Biochemist: The target is a response regulatory domain-containing protein from the FCB group, possibly just one domain of it, and the binder is a 78-residue minibinder.

Target sequence: MAKLLVVDDNQSICQLIHGFFSDLKGHTVYTTNVPTEAPDLVREHNPDLALLDIVMPDIHGIDLLKQLREIKRELKAITITAVDDEDIAREAMERRAVEYVTKPLHLNYLDTQVTFQLMS

Starting design: MEEELKELLEEFVENASDDEEEVKEFLEENGLDPEDEDLIKLMKFIGSVFSNNKDEFSEEEIDFLLEQFAEMLEEFMQ

This is the structural model for those sequences.
């Protein structure tokens, strides 16, 4: 069991990920549709891994990750990106050594990536 | 079998519900064990995804999710 933080302005994605990892995989999952709440959630819950949508209103997921890592330096992260933004996301992720997955979400692949990050 | 399970899930999500008694009724009506806790859990999860998120998914996204859910369901029935 691990603690996951999901930040995505799309409520349906948050609910999908929450149900999958909480109800089926037995993790504790915190979600927010408001990116500015994420730092407080990190302070309050000390999550092991963050799942961050890369493109959100007012902030990019990479910039949010930087803010969260000021609170928890070793916070593990996977960013989520749309297929049509993948080339830009790949370039940014390779520079920061951060993993990403694409939408539409392949849940078993996402679980594999989450498990890998948690073991590392 | 996966195609058959996907068609069953397509029927389920037309009136998606995460209510346990409705899930059990659906399982029983389709020849599945209505007391299998793992099946109930999976079906409740699927029901919650589509009952709470009306038109938030495209037809292509729904199809992709149902394929994945059918694979999960087939795995539980093995």
């Amino acid at each position: 069991m691990a603690k996951l933080l999901v930040v995505d302005d799309n409520q349906s994605i948050c609910q999908l990920i929450h149900g999958f990892f909480s109800d089926l995989k037995g993790h504790t999952v915190y979600t927010t549709n408001v990116p500015t709440e994420a730092p407080d959630l990190v302070r309050e819950h000390n999550p092991d891994l963050a799942l961050l949508d890369i493109v959100m209103p007012d902030i990019h997921g990479i910039d949010l990750l930087k803010q969260l890592r000021e609170i928890k330096r070793e916070l593990k992260a996977i960013t989520i990106t749309a297929v049509d933004d993948e080339d830009i996301a790949r370039e940014a992720m390779e520079r920061r050594a951060v993993e990403y997955v694409t939408k539409p979400l392949h849940l078993n692949y996402l679980d594999t990536q989450v498990t890998f990050q948690l073991m590392s | 079998m996966e195609e058959e399970l996907k068609e069953l899930l397509e029927e389920f999500v037309e009136n998606a519900s995460d209510d346990e008694e409705e899930v059990k009724e659906f399982l029983e009506e389709n020849g599945l064990d209505p007391e299998d806790e793992d099946l109930i859990k999976l079906m409740k999860f699927i029901g919650s995804v589509f009952s709470n998120n009306k038109d938030e998914f495209s037809e292509e996204e729904i199809d992709f999710l149902l394929e994945q859910f059918a694979e999960m369901l087939e795995e539980f029935m093995q």

How do the two sit together?

Structural biologist: All structures and binding effects here are computed, not measured. The binder uses its third and fourth helices and the loop between them. From helix 3, Lys41 rests on target Leu24, Phe45 on Gly19, Phe20 and Leu24, and Val49 on Leu16. In the loop, Asn53, Glu56 and Phe57 gather around target Ser12, and Asn53 also hydrogen-bonds to Gln15.

From helix 4, Leu65 meets target Leu16, and Met72 meets Phe20 and Leu107. Phe64 and Gln68 face the target loop running from Pro104 to His106. This design is our first baseline.

Biochemist: What does Phe45Tyr do? That binder ring lies against target Gly19, Phe20 and Leu24.

Structural biologist: It is expected to help, and the variant becomes the baseline. Tyrosine keeps all three contacts and adds a hydrogen bond to the backbone of target Leu16. The likely advantage is that its hydroxyl finds a polar partner while the ring still covers the hydrophobic patch.

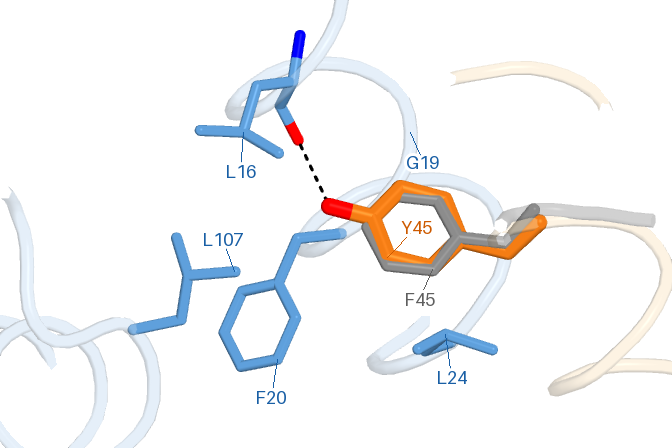
Phe45Tyr is shown with target Leu16, Gly19, Phe20, Leu24 and Leu107, with the old side chain gray, the new one orange and target residues blue. Dashes in these pictures mark polar contacts in a single prediction; the text counts only contacts that most of the models share.

Biochemist: And Glu11His, in helix 1, where the glutamate has no lasting contact with the target?

Structural biologist: Predicted binding is about the same, so the baseline stays. Histidine makes no steady contact either. Binder Lys41 settles against target Leu24, with no apparent benefit.

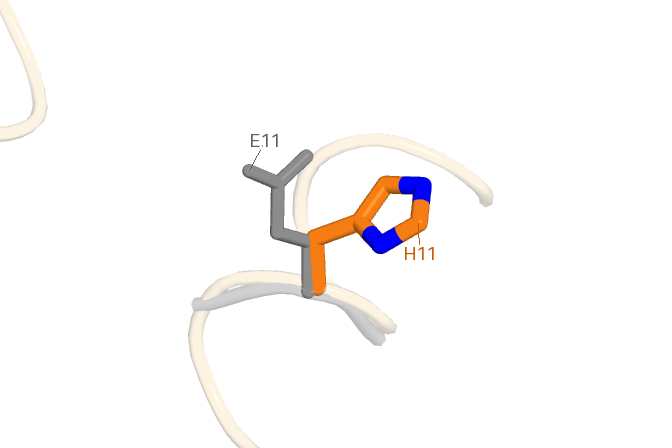
Glu11His is shown with no target residue near enough to draw.

Biochemist: Phe64Ser replaces a helix 4 ring that rests on target Pro104, Leu105 and His106. What happens?

Structural biologist: No real change is expected, and it is not kept. Serine only grazes His106, while binder Lys41 again picks up Leu24. The ring's contacts seem dispensable, a reminder that touching the target need not mean contributing much.

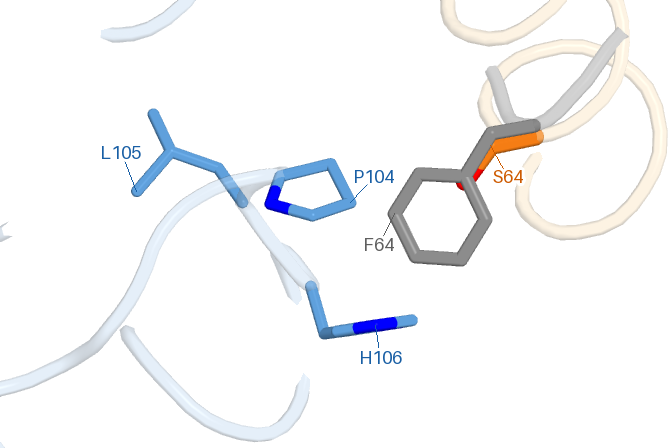
Phe64Ser is shown beside target Pro104, Leu105 and His106.

Biochemist: Consider Tyr45Phe + Phe64Thr. Tyr45 has its bond to the backbone of target Leu16, and Phe64 covers the target loop.

Structural biologist: This variant is predicted to bind more weakly and is set aside. Phe45 keeps the hydrophobic contacts but loses the hydrogen bond, Thr64 only brushes Pro104, and binder Lys41 gains contact with Leu24. Since serine was tolerated at 64, the missing hydroxyl at 45 is the likelier cause, though threonine may share the blame.

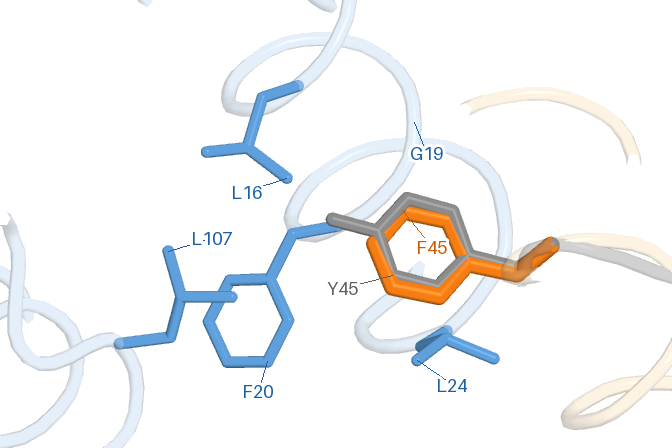
Tyr45Phe is shown among target Leu16, Gly19, Phe20, Leu24 and Leu107.

Biochemist: What about Phe69Asp? That helix 4 phenylalanine makes only glancing contact with target Leu16 and Leu107.

Structural biologist: It is expected to hurt badly, so Phe69 stays. The variant has no reliable docked arrangement from which to read contacts. Plausibly a charge is costly beside two leucines, or the ring supports the binder's own core.

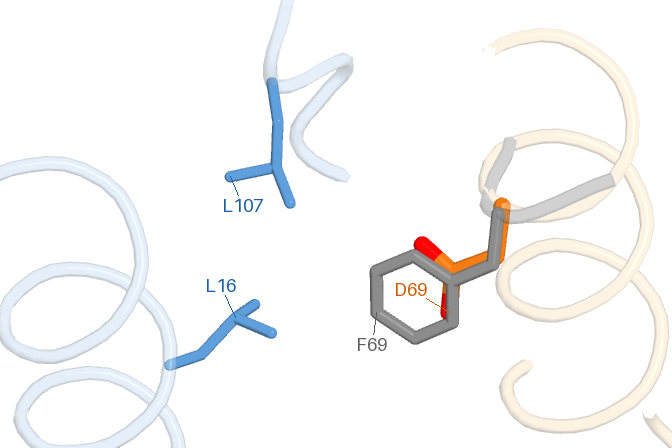
Phe69Asp is overlaid on the baseline's pose near target Leu16 and Leu107.

Biochemist: How does Glu56Gln fare, in the binder loop against target Ser12?

Structural biologist: The prediction hardly moves, and the baseline stands. Glutamine lies against Ser12 as glutamate did, suggesting that this contact does not need a negative charge.

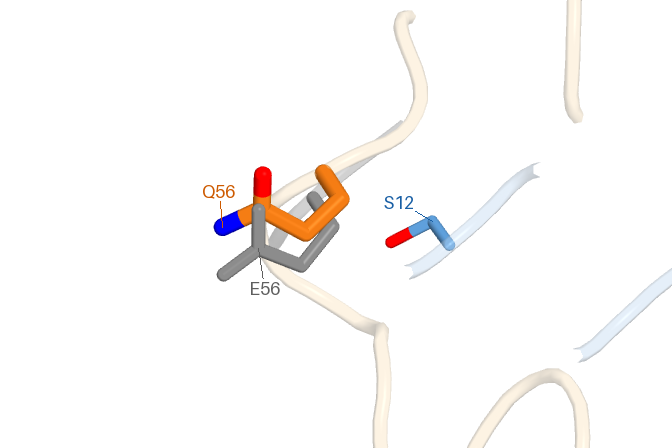
Glu56Gln is shown next to target Ser12.

Biochemist: Glu75Trp changes a residue late in helix 4 that just reaches target Asn108. What is the effect?

Structural biologist: It is expected neither to help nor to hurt, and is not adopted. Tryptophan forms no steady contact with the target, so its large surface apparently goes unused.

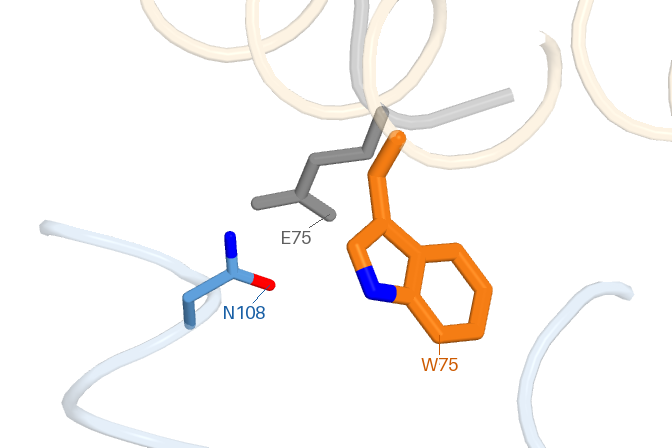
Glu75Trp is shown with target Asn108.

Biochemist: Take Val49Glu + Phe57Trp. The valine sits on target Leu16 and the phenylalanine on Ser12.

Structural biologist: The pair is predicted to bind far more weakly and is dropped. No dependable pose emerges. A carboxylate pressed against Leu16 would give up water without gaining a partner, and tryptophan might crowd the loop, but the two effects cannot be separated.

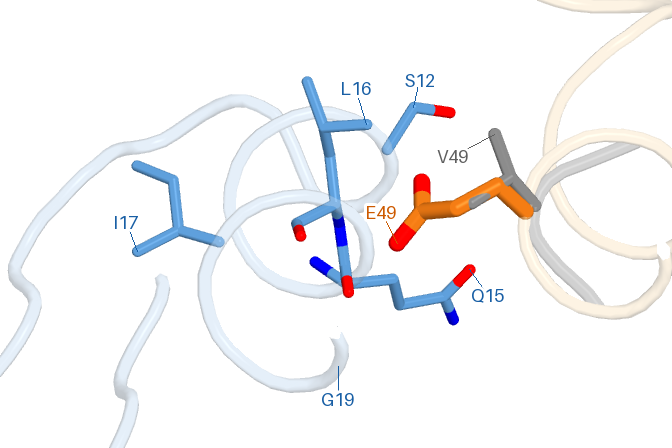
Val49Glu is overlaid on the baseline's pose among target Ser12, Gln15, Leu16, Ile17 and Gly19.

Biochemist: And Lys41Arg + Phe64Tyr? In the baseline, Lys41 only skims target Asp23 and Leu24, while Phe64 lies on Pro104, Leu105 and His106.

Structural biologist: This variant is predicted to bind more tightly, and both substitutions enter the baseline. Arg41 rests against Asp23 and Leu24, while Tyr64 keeps Pro104 and His106 but lets go of Leu105. Arginine's long chain and positive tip may suit a leucine beside an aspartate, although no salt bridge is evident and neither substitution can claim the gain alone.

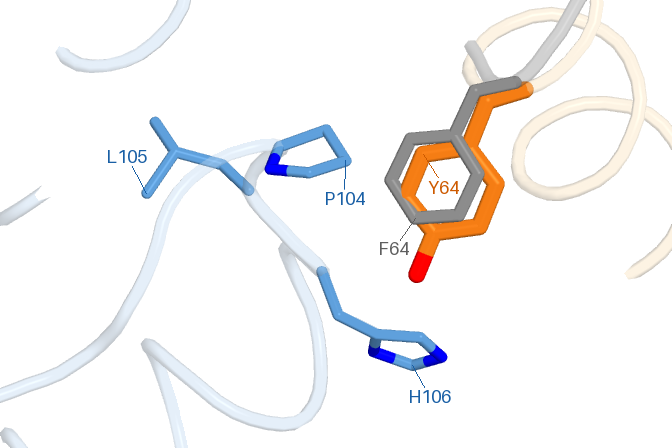
Phe64Tyr is shown against target Pro104, Leu105 and His106.

Biochemist: What comes of Val49Leu + Tyr64His? Val49 contacts target Leu16, and Tyr64 contacts Pro104 and His106.

Structural biologist: Binding is expected to stay level, so neither is carried forward. Leu49 holds Leu16 and also reaches Gln15, while His64 has no steady target contact. Both could be harmless, or a gain at one could offset a loss at the other.

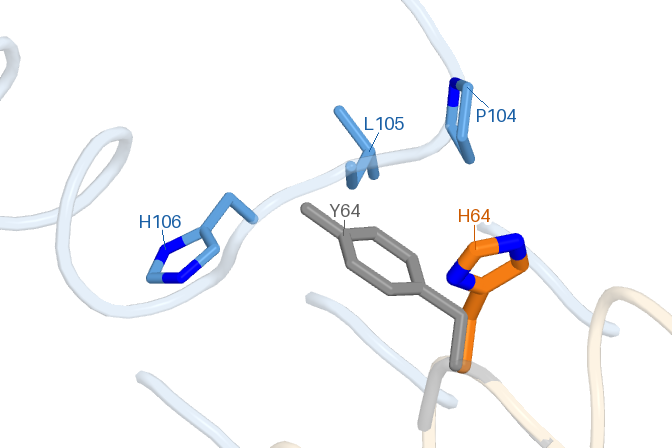
Tyr64His is shown near target Pro104, Leu105 and His106.

Biochemist: Then there is Arg41Gly + Tyr64Phe, with the arginine on target Asp23 and Leu24 and the tyrosine on Pro104 and His106.

Structural biologist: That is expected to hurt a great deal, and the baseline is unchanged. Gly41 scarcely reaches Leu24, while Phe64 regains Leu105. An earlier baseline already carried Phe64, so suspicion falls mainly on glycine, which removes the side chain's contacts and may also loosen helix 3.

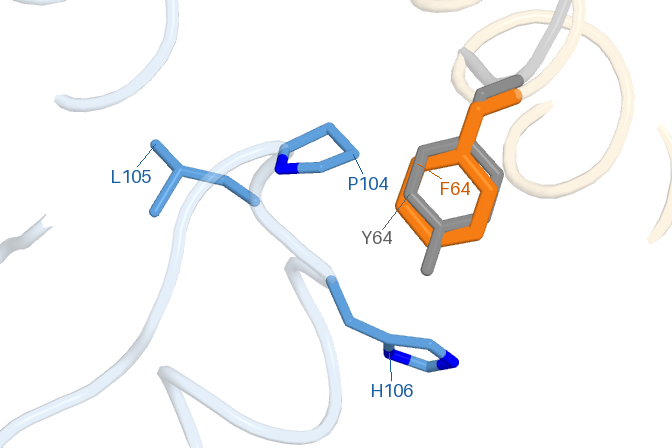
Tyr64Phe is shown with target Pro104, Leu105 and His106.

Biochemist: How about Tyr45Phe + Tyr64Asp? Tyr45 bonds to the backbone of target Leu16, and Tyr64 lies along the target loop.

Structural biologist: Weaker binding is predicted, so both tyrosines remain. Phe45 keeps its packing without the hydrogen bond, and Asp64 makes only slight contact with Pro104 and Leu105. Elsewhere, binder Asn53 loses a hydrogen bond to target Ser12, and binder Phe69 loses contact with Leu107. The result again fits a useful hydroxyl at 45, though aspartate may add to the cost.

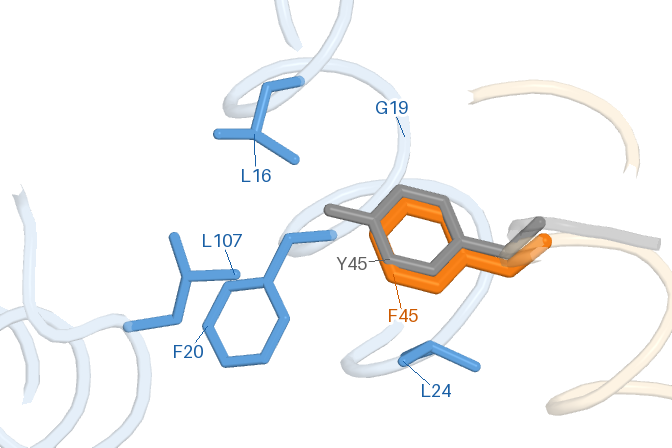
Tyr45Phe is shown beside target Leu16, Gly19, Phe20, Leu24 and Leu107.

Biochemist: What does Glu37Pro do? The glutamate is in helix 3 and makes no regular target contact.

Structural biologist: It is expected to be neutral and is left out. Proline also stays clear of the target. It often disrupts helices but can be tolerated near their beginning, which may be the case here.

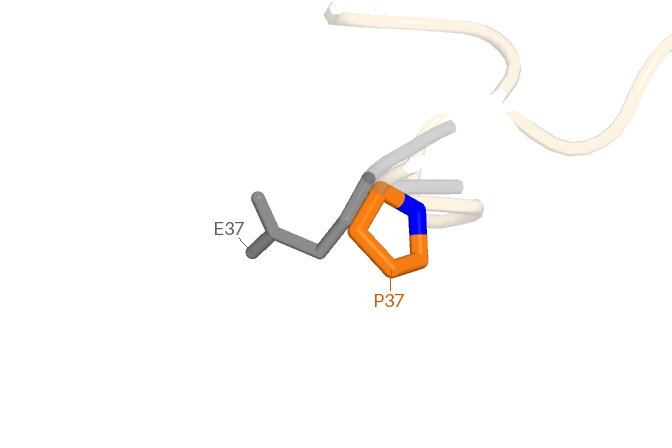
Glu37Pro is shown with no target residue within drawing distance.

Biochemist: Gln68Met changes a helix 4 residue that touches target His106 and hydrogen-bonds to the backbone of Leu105 and Leu107. How does it do?

Structural biologist: The variant is predicted to bind much more weakly, so Gln68 is retained. Methionine lies against His106 and Leu107 but makes neither hydrogen bond. Its neighbours on the binder shift too: Tyr45 gains Leu107, and Tyr64 touches Leu105 and bonds to its backbone, while Phe69 and Met72 lose Leu107.

The new contacts evidently do not compensate. Glutamine's amide can both donate and accept hydrogen bonds, which probably lets it anchor this exposed backbone as a similarly sized nonpolar chain cannot.

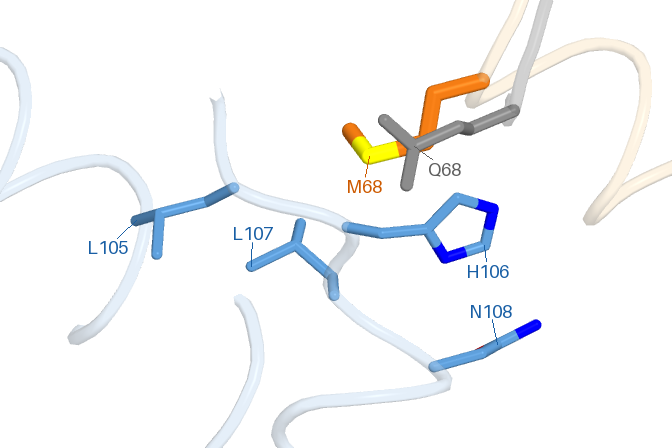
Gln68Met is shown with target Leu105, His106, Leu107 and Asn108.

Biochemist: And Glu22Asp + Phe76Leu, in helices 2 and 4? Neither residue has a steady target contact.

Structural biologist: Together they are expected to help, and this becomes the baseline. Neither new residue makes a steady contact, so the interface does not explain the gain. An effect on the binder's own fold is possible, but that is conjecture.

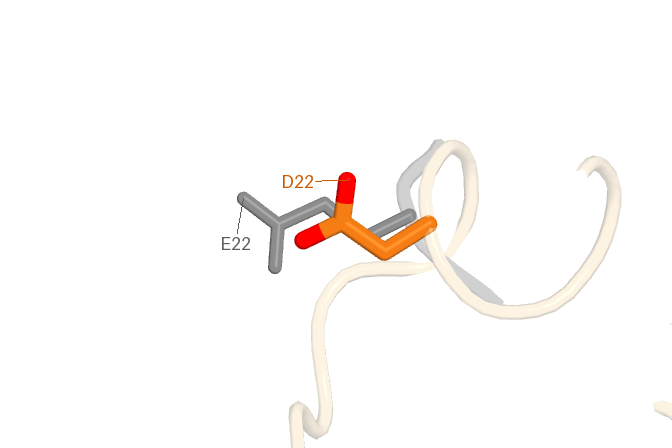
Glu22Asp is shown with no target residue close enough to appear.

Biochemist: What of Leu27Met + Glu56Asn? Leu27, in helix 2, has no lasting target contact, and Glu56 rests on target Ser12.

Structural biologist: Predicted binding is essentially unchanged, and the baseline holds. Met27 stays off the target, while Asn56 forms a hydrogen bond to Ser12. An exposed bond like that may simply replace one to water.

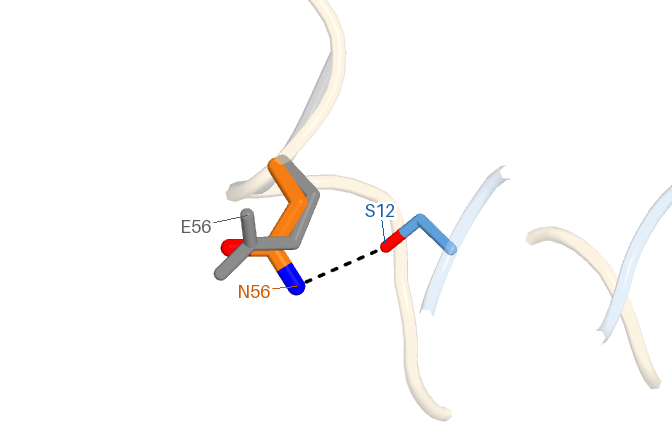
Glu56Asn is shown beside target Ser12.

Biochemist: How does Leu42Lys + Gln68Phe fare? Leu42, in helix 3, grazes target Leu24, and Gln68 holds the backbone of Leu105 and Leu107.

Structural biologist: A large loss of binding is predicted, and the pair is rejected. The variant has no trustworthy pose. Phenylalanine cannot supply glutamine's hydrogen bonds, which fits the methionine result, but lysine in place of a possibly buried leucine could also hurt.

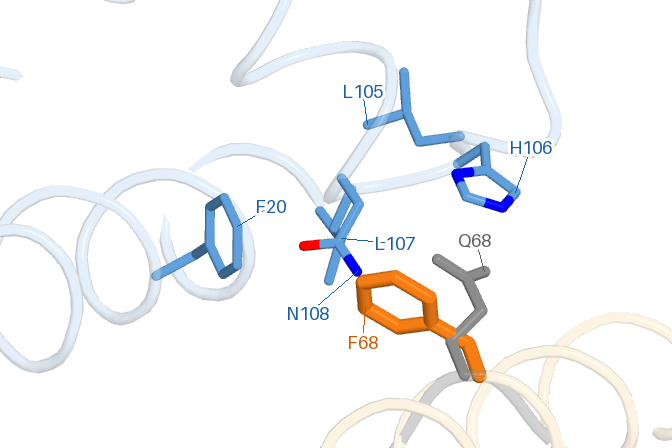
Gln68Phe is overlaid on the baseline's pose with target Phe20, Leu105, His106, Leu107 and Asn108.

Biochemist: Which design comes out best overall?

Structural biologist: The one carrying Glu22Asp + Lys41Arg + Phe45Tyr + Phe64Tyr + Phe76Leu. It is predicted to bind far more tightly than the starting design, with a confidently modelled interface.

Final design: MEEELKELLEEFVENASDDEEDVKEFLEENGLDPEDEDLIRLMKYIGSVFSNNKDEFSEEEIDYLLEQFAEMLEELMQ

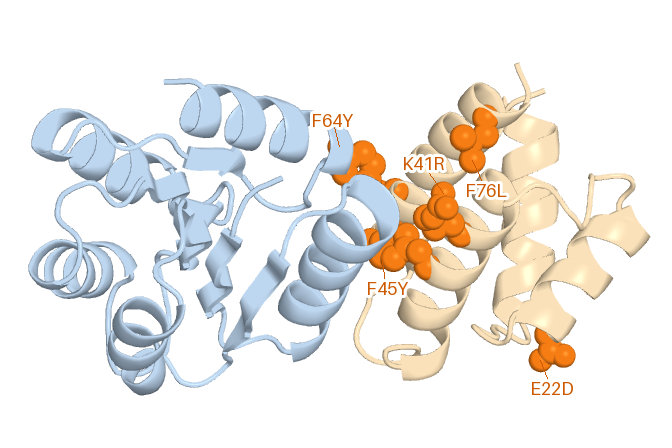
The whole final complex is shown with the target pale blue, the binder pale orange and side chains that differ from the start as orange spheres.

Biochemist: So what does this target want from a binder?

Structural biologist: The predictions favor hydrophobic cover for target Leu16, Phe20, Leu24 and Leu107, combined with hydrogen bonds to the target's backbone. The clearest preferences are binder Tyr45, which both packs and bonds to Leu16, and Gln68, which bonds to Leu105 and Leu107.

Around them, the favored design has nonpolar side chains at 49, 65, 69 and 72, a long basic one at 41 beside target Leu24, and Asn53 bonding to target Ser12 and Gln15. Leu65, Met72 and Asn53 are never varied, so their case rests on contacts alone. Positions 56 and 64 look more forgiving.

The predictions argue against removing the hydroxyl at 45, replacing the amide at 68 with a nonpolar group, or putting aspartate at 69. Glycine at 41 and charges at 42 or 49 also look risky, though each appears only alongside another substitution.